The target was a bacterial dUMP-forming dCTP deaminase.

Target sequence: MIIPDVELRKLVEQGYLPKGLNIGPSSVDLTLADSFSWPAPQKKQIVLGEMVPHEQVQTSRFVIEPNHFVLASTVESIRVPFNMAAYVEGRSSIGRLGLQIQNAGFIDAGVHGQITLELENQSSFPIVLQAGVRICQIVFVQMSAEAEKPYCGKYNGQTGAPPSRLEVDPEFTKK

Starting minibinder sequence: MKDYSDAELQAMLREFKRIVRELRRTKGDSPKERRDRKRAKELKLILYAKLPDDQLLDLLEFNAQ

The two are predicted to dock like this:
């Protein structure tokens, strides 16, 4: 079941969401922070499982050029209850400008921290990103029961826009 | 990111445009051109973050050439 505005307000009261958010009928808006990072491989390719260096910057204004990808972050930190999951969704008004938010979208029960955004400019024009813009929305869904094993993975508790840590997954660490 | 004076930003903008025009003319991969590309990337990041809006628009048009 999608969690509506009346229940989202309870999540704020309970400390799962910060105060002052823009709450829609079935979602909550989060805002763009000032942390940006992107892969900067030394080779002309990325091999899944190898560590990839990232460059990063702290800035209130970031220009994402056509066909470029950047990791960004929300200002807000959230917590997902053990009986819920969440989805990161783009805002339609922003998507219509050709800026895509390419998060896997799914956020497990027990996740906490700032939300990493995977932004791609699919337009033929530079897009100017300003920190503080409502960049995305979060949809919470109630699960049929509480998760037996809530998320405790490698990104939990994150801040900013940390680089990919794919190389630490089990299938890559024993080679 | 560090704050810069208007004079510093204008000097960086002139340096950036000079480097980019030269790179467009020579179109090579010499050690100097590699250093110049690295310097241009550093300048662009600062200029994109700090230029007044009207100058940012001019810079974006310059880069689209």
């Amino acid at each position: 079941m999608i969690i509506p505005d009346v229940e989202l307000r309870k999540l704020v009261e309970q400390g799962y969401l910060p105060k002052g958010l823009n709450i829609g009928p079935s979602s909550v808006d989060l805002t763009l922070a000032d942390s940006f990072s992107w892969p900067a491989p030394q080779k002309k390719q990325i091999v899944l499982g190898e560590m990839v260096p990232h460059e990063q910057v702290q800035t209130s204004r970031f220009v994402i050029e056509p066909n470029h990808f950047v990791l960004a972050s929300t200002v807000e930190s959230i917590r997902v209850p053990f009986n819920m999951a969440a989805y990161v969704e783009g805002r339609s008004s922003i998507g219509r400008l050709g800026l895509q938010i390419q998060n896997a979208g799914f956020i497990d029960a027990g996740v906490h921290g700032q939300i990493t955004l995977e932004l791609e400019n699919q337009s033929s024009f530079p897009i100017v990103l300003q920190a503080g813009v409502r960049i995305c929305q979060i949809v919470f869904v109630q699960m049929s029961a509480e998760a037996e094993k809530p998320y405790c993975g490698k990104y939990n508790g994150q801040t900013g826009a940390p680089p990919s840590r794919l190389e630490v997954d089990p299938e890559f660490t024993k080679k | 990111m560090k704050d810069y004076s208007d004079a510093e930003l204008q000097a960086m903008l002139r340096e950036f445009k000079r480097i980019v025009r030269e790179l467009r003319r020579t179109k090579g991969d010499s050690p100097k051109e590699r250093r110049d590309r690295k310097r241009a990337k550093e300048l662009k990041l600062i200029l994109y973050a700090k230029l007044p809006d009207d100058q940012l628009l001019d810079l974006l048009e310059f880069n689209a050439q």

All structures and binding outcomes here were computed, and only experiments could confirm them.

The first design made the swaps K44->R/L51->E in the starting sequence, which served as the template, the best design so far. Binder K44, in helix 2, had formed a salt bridge with target E65, and the backbone of loop residue L51 had hydrogen-bonded to target R61. The design ranked far lower and could not be placed reliably on the target. Since arginine kept the positive charge, its different shape or the new acid in the loop may have been responsible.

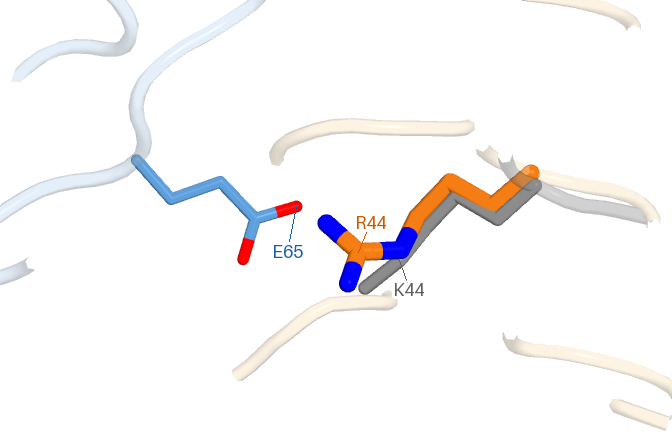
K44->R is overlaid on the template pose beside target E65, with the old side chain gray, the new one orange and the target blue. Each close-up shows one of several predicted models, with close polar atoms joined by dashes; the discussion ignores those that don't recur across predictions.

Next came Y48->H/L51->Y. In helix 2, Y48 had rested against target V63 and E65 and hydrogen-bonded to E65, while its backbone, like that of L51, bonded to target R61. The calculation strongly disfavored the pair and found no dependable binding mode. Histidine may have been too short to match tyrosine's reach, though the loop swap could also have contributed.

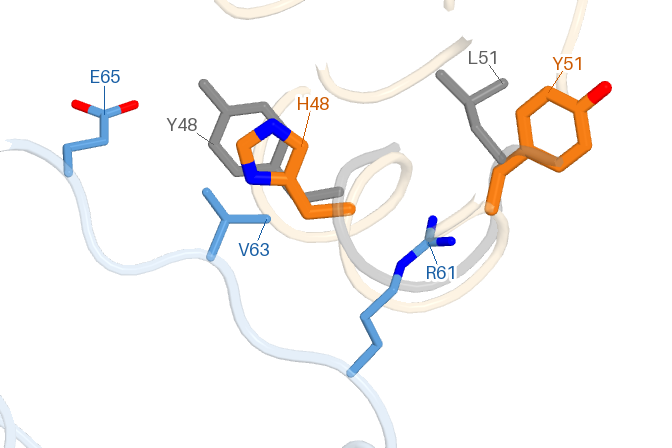
Y48->H/L51->Y is overlaid on the template pose with target R61, V63 and E65.

L60->Y/N63->V changed helix 3, where L60 had leaned on target P126 and N63 had lacked a steady partner. This design ranked higher and became the template. Y60 reached target V63 as well as P126, and the binder's new V63 grazed target E65. The backbone of binder A49 gained a hydrogen bond to target R61, while binder L56 loosened against that arginine. The broad ring probably covered the nonpolar patch better, although neither swap was tested alone.

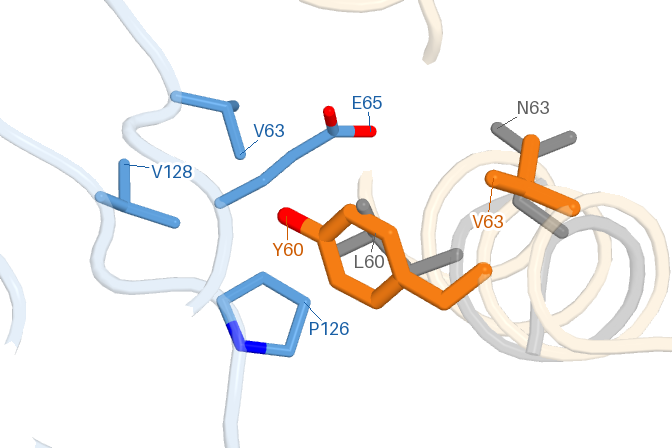
L60->Y/N63->V is shown with target V63, E65, P126 and V128.

L51->E/Y60->V altered the loop residue bonded to target R61 and the new ring lying on target V63 and P126. It ranked far below the template, with no trustworthy placement. Valine was probably too small to span the patch, and glutamate may have been a poor substitute for the nonpolar loop leucine.

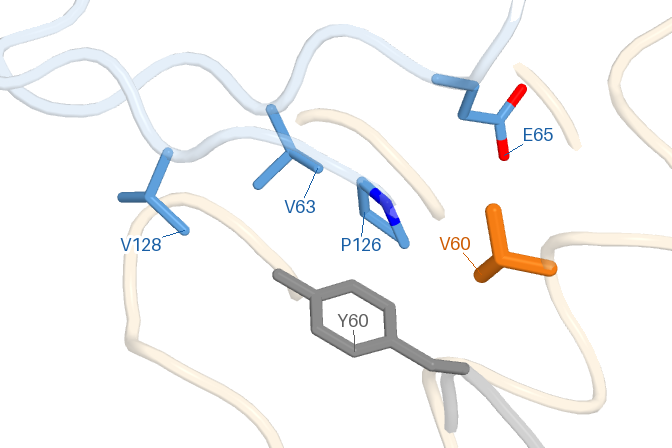
Y60->V is overlaid on the template pose with target V63, E65, P126 and V128.

In K41->D/Y60->M, the same ring was replaced along with a helix 2 lysine that had paired with target E55. The calculation disfavored the result. D41 found no steady partner, as might be expected of an acid near another acid. M60 touched target P126 and V128 but not V63, and at target R61, binder L56 regained its packing while A49 lost its hydrogen bond. Losing either the salt bridge or the ring could have explained the drop.

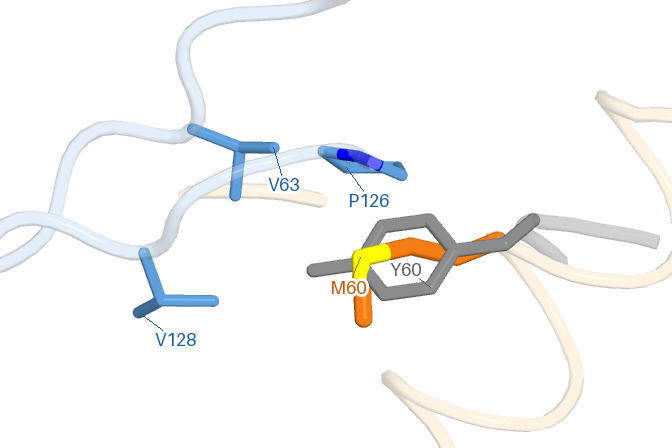
Y60->M is shown with target V63, P126 and V128.

L47->Y/L56->W involved two lightly engaged leucines: L47 in helix 2 had brushed target R61, and L56 in helix 3 had brushed target R61 and V63. The design ranked much lower, and its position on the target was uncertain. Such faint contacts explained little, but the bulky rings may have crowded the interface or the binder's own helices.

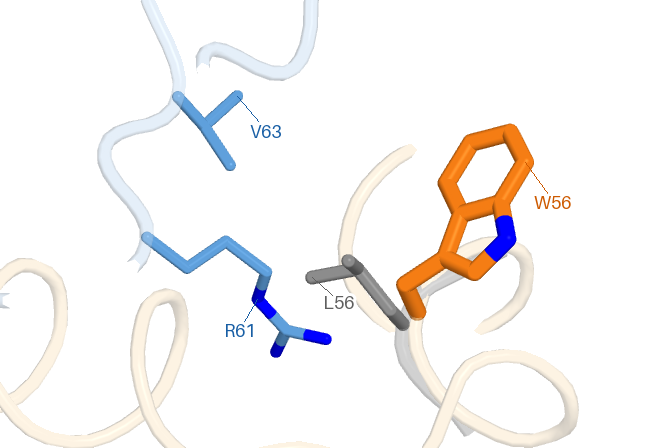
L56->W is overlaid on the template pose with target R61 and V63.

K41->L/L56->M replaced the lysine paired with target E55 and the leucine skimming target R61 and V63. It was heavily disfavored by the calculation. L41 made only glancing contact with target W38 and E55, as did M56 with R61. Backbone hydrogen bonds also vanished, from binder M1 to target Q58 and from binder Y48 and A49 to target R61. Removing the salt bridge, changing the packing at position 56, or both may have loosened the wider interface.

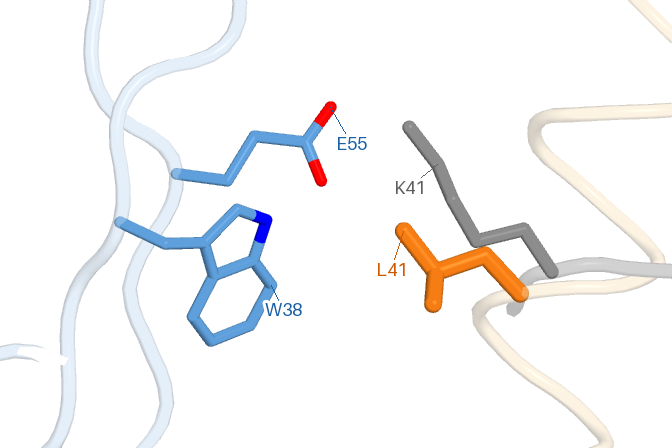
K41->L is shown with target W38 and E55.

Both swaps in Y48->L/K50->Q lay in helix 2, where Y48 had engaged target R61, V63 and E65 and K50 had just reached R61. The design ranked far lower, leaving no credible pose. Leucine had neither a ring nor a hydroxyl to offer target E65, which made it the likelier cause.

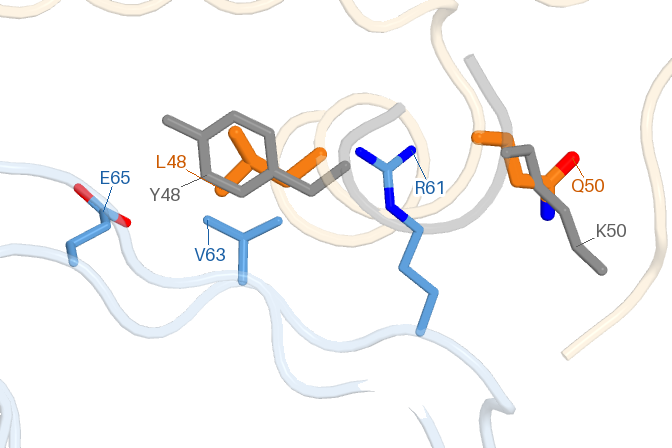
Y48->L/K50->Q is shown with target R61, V63 and E65.

L45->K/L56->F changed a helix 2 leucine nestled against target W38 and F62, together with the leucine near target R61 and V63. The calculation disfavored it by a wide margin, and no reliable complex emerged. A charged lysine may have been costly to bury against that aromatic surface, and phenylalanine may have lacked room.

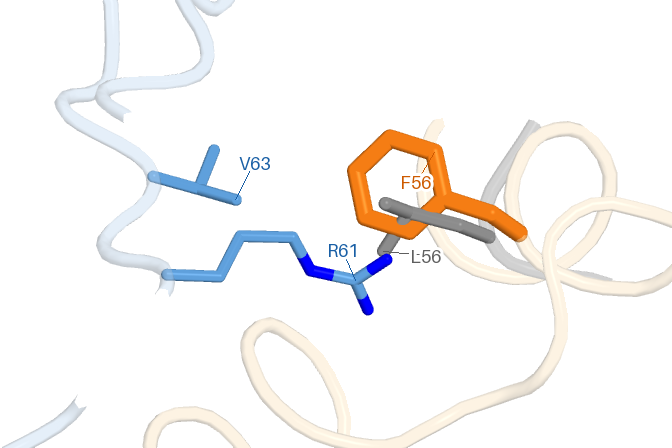
L56->F is overlaid on the template pose with target R61 and V63.

Y48->W/Y60->L exchanged both interface tyrosines, which had shared target V63 and extended to E65 and P126, respectively. This design ranked far lower, and the binder was modelled on another surface. There W48 lay against target Y16, R79, F82, G110 and H112, with hydrogen bonds to R79 and V80, while L60 met target F82 and P150. The move suggested a poorer fit at the original site, for which the new contacts did not compensate.

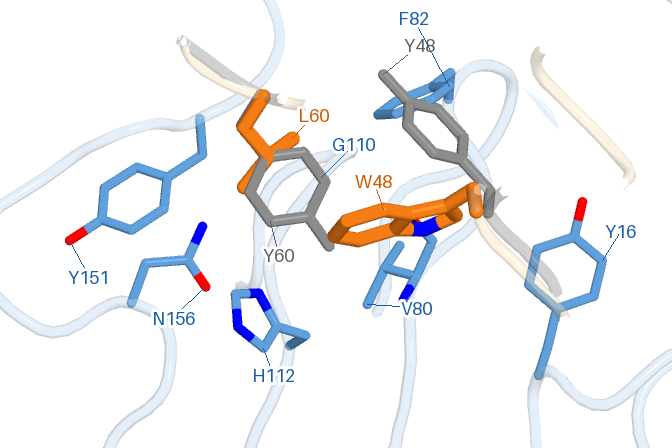
Y48->W/Y60->L is shown with the template overlaid on the new pose, among target Y16, V80, F82, G110, H112, Y151 and N156.

The same tyrosines around target V63 were swapped in Y48->M/Y60->F. The calculation strongly disfavored the design and could not settle on its placement. Methionine gave up the ring and hydroxyl beside target E65, whereas phenylalanine shed only a hydroxyl. The larger change seemed the more likely cause, but the pairing left open whether F60 was tolerable.

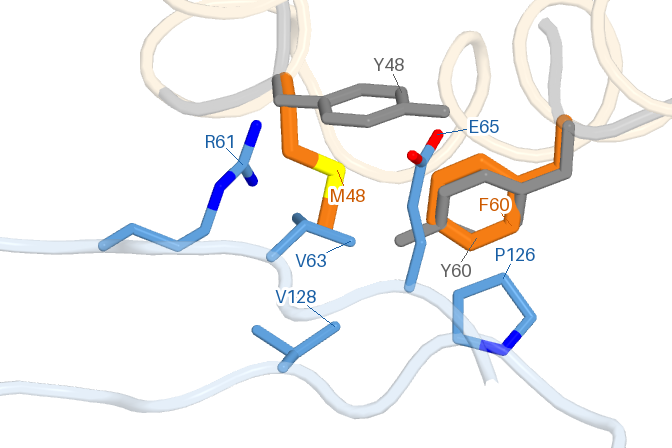
Y48->M/Y60->F is overlaid on the template pose with target R61, V63, E65, P126 and V128.

K41->R/L56->F changed the partner of target E55 and the leucine bordering target R61 and V63. A much lower ranking followed, without a convincing pose. Arginine preserved the charge, so suspicion fell on the ring at position 56, although arginine's bulkier tip could also have mattered.

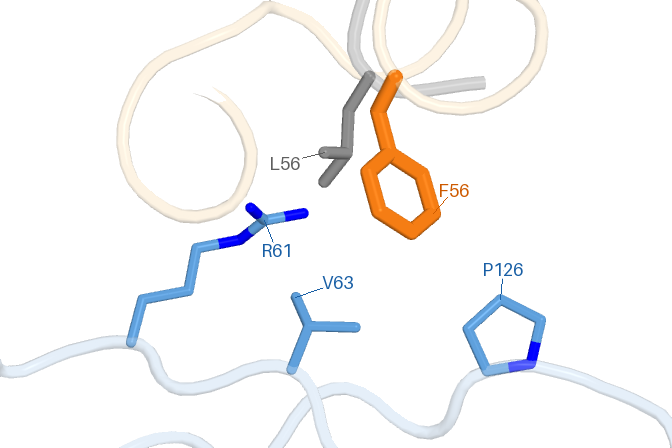
L56->F is shown with target R61, V63 and P126.

M1->H/L45->Y altered the binder's N-terminal residue, which had shared a backbone hydrogen bond with target Q58, and the leucine against target W38 and F62. The design ranked far beneath the template, and its binding mode was unresolved. A backbone bond need not depend on the side chain, so crowding by tyrosine was a plausible, unproven explanation.

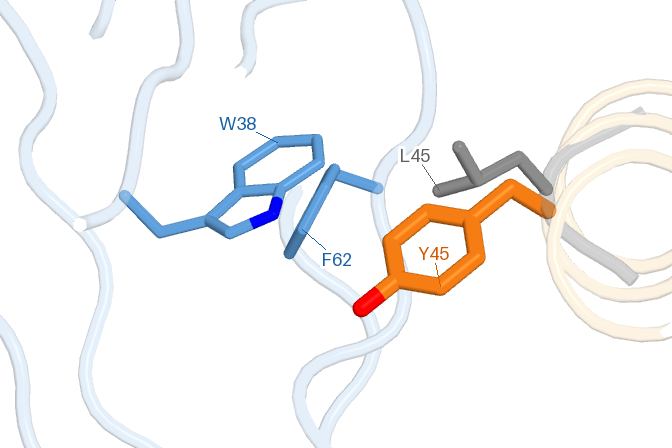
L45->Y is overlaid on the template pose with target W38 and F62.

With K44->E/Y60->L, the swaps fell on the lysine bridging to target E65 and the ring covering target V63 and P126. The calculation sharply disfavored them and gave no dependable pose. E44 would probably have repelled target E65, while leucine restored a side chain that had covered less of the patch in the starting design.

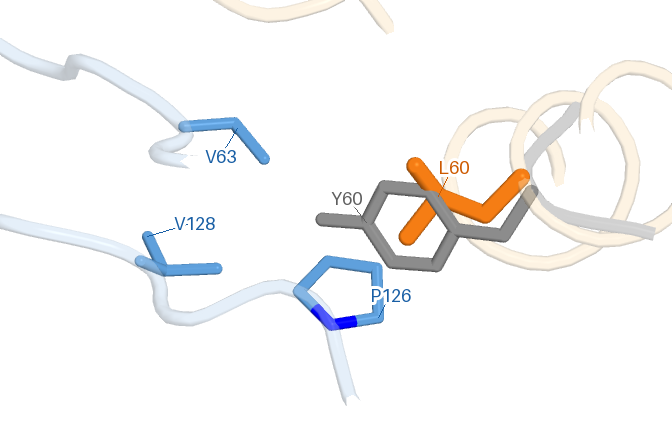
Y60->L is overlaid on the template pose with target V63, P126 and V128.

K44->Y/L56->R again replaced the partner of target E65, this time with the leucine beside target R61 and V63. It ranked much lower and could not be positioned with any certainty. Tyrosine could not form the salt bridge, and the new arginine may have brought a like charge too near target R61.

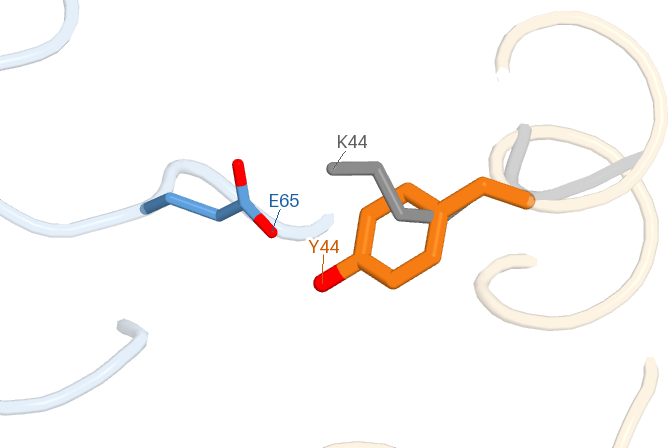
K44->Y is overlaid on the template pose with target E65.

Y48->H/K50->R changed the tyrosine contacting target R61, V63 and E65 and the lysine at the fringe of R61. The design was strongly disfavored by the calculation, and the binder relocated. H48 sat against target Y16, P81 and F82 with its backbone bonded to R79, and R50 hydrogen-bonded to the backbone of target Q14. This added to the evidence that Y48 helped hold the original pose.

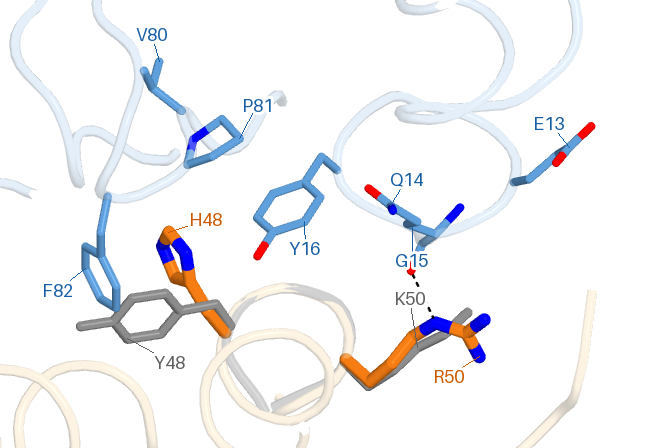
Y48->H/K50->R is shown with the template overlaid on the new pose, among target E13, Q14, G15, Y16, V80, P81 and F82.

K50->Q/D53->E involved two neighbors of target R61: K50 had touched it lightly, and D53, in helix 3, had formed a salt bridge with it. The calculation favored this design, making it the template. Q50 kept the light touch, E53 had no steady target contact, and binder M1 gained packing against target V57. The contacts did not clearly explain an improvement that cost a salt bridge, though removing a positive charge near target R61 may have eased repulsion.

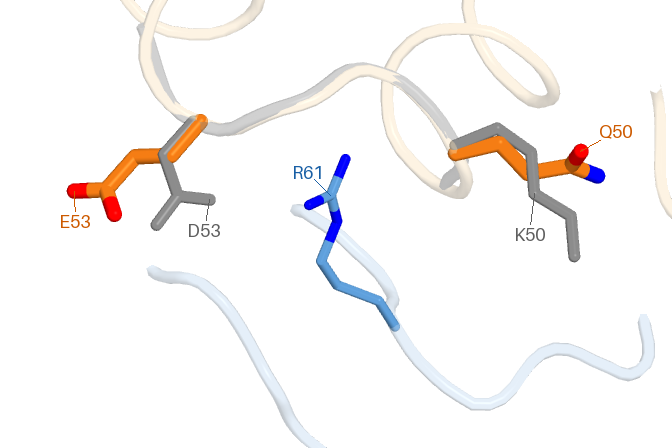
K50->Q/D53->E is shown with target R61.

Y60->I/V63->I changed helix 3, where Y60 had covered target V63 and P126 and the binder's own V63 had skimmed target E65. It ranked lower than the new template. I60 retained only target P126, and I63 made no lasting contact. Binder L56 settled against target R61 and V63, while binder A49 lost its bond to R61. As with leucine and methionine, an aliphatic residue at position 60 seemed unable to stand in for the ring.

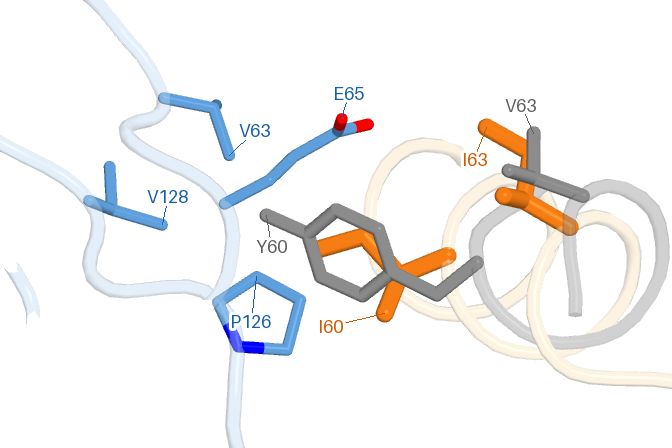
Y60->I/V63->I is shown with target V63, E65, P126 and V128.

The best design overall carried K50->Q/D53->E/L60->Y/N63->V. It ranked far higher than the start, and its interface was predicted with confidence.

Final sequence: MKDYSDAELQAMLREFKRIVRELRRTKGDSPKERRDRKRAKELKLILYAQLPEDQLLDLYEFVAQ

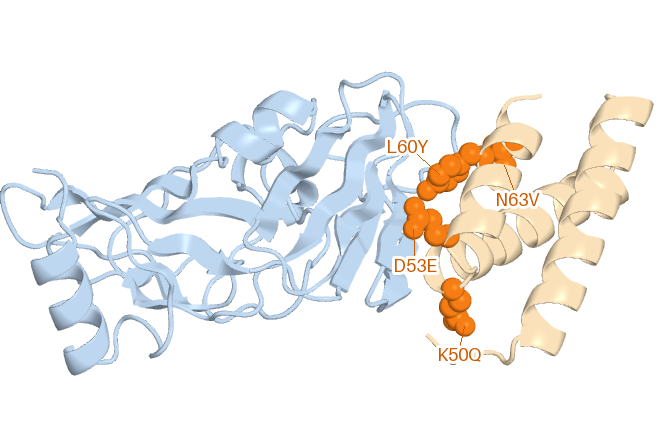
The final complex is shown with the target pale blue, the binder pale orange and the side chains that differ from the start as orange spheres.

Against this target, the predictions favored tyrosines at binder positions 48 and 60, both resting on target V63, with Y48 hydrogen-bonding to target E65 and Y60 extending to target P126. Around them, the preferred design kept lysines at 41 and 44 opposite target E55 and E65, and leucine at 45 against target W38. Backbone hydrogen bonds tied binder positions 48, 49 and 51 to target R61, and binder M1 to target Q58. Q50 and E53 were favored as a pair, so a salt bridge to target R61 appeared dispensable.

The predictions disfavored designs that replaced either tyrosine or either of those lysines, even with similar residues, or that put charged or aromatic side chains in place of binder L45, L51 or L56. Because every design changed two positions, these preferences were best supported where different pairings agreed, as at positions 48, 56 and 60.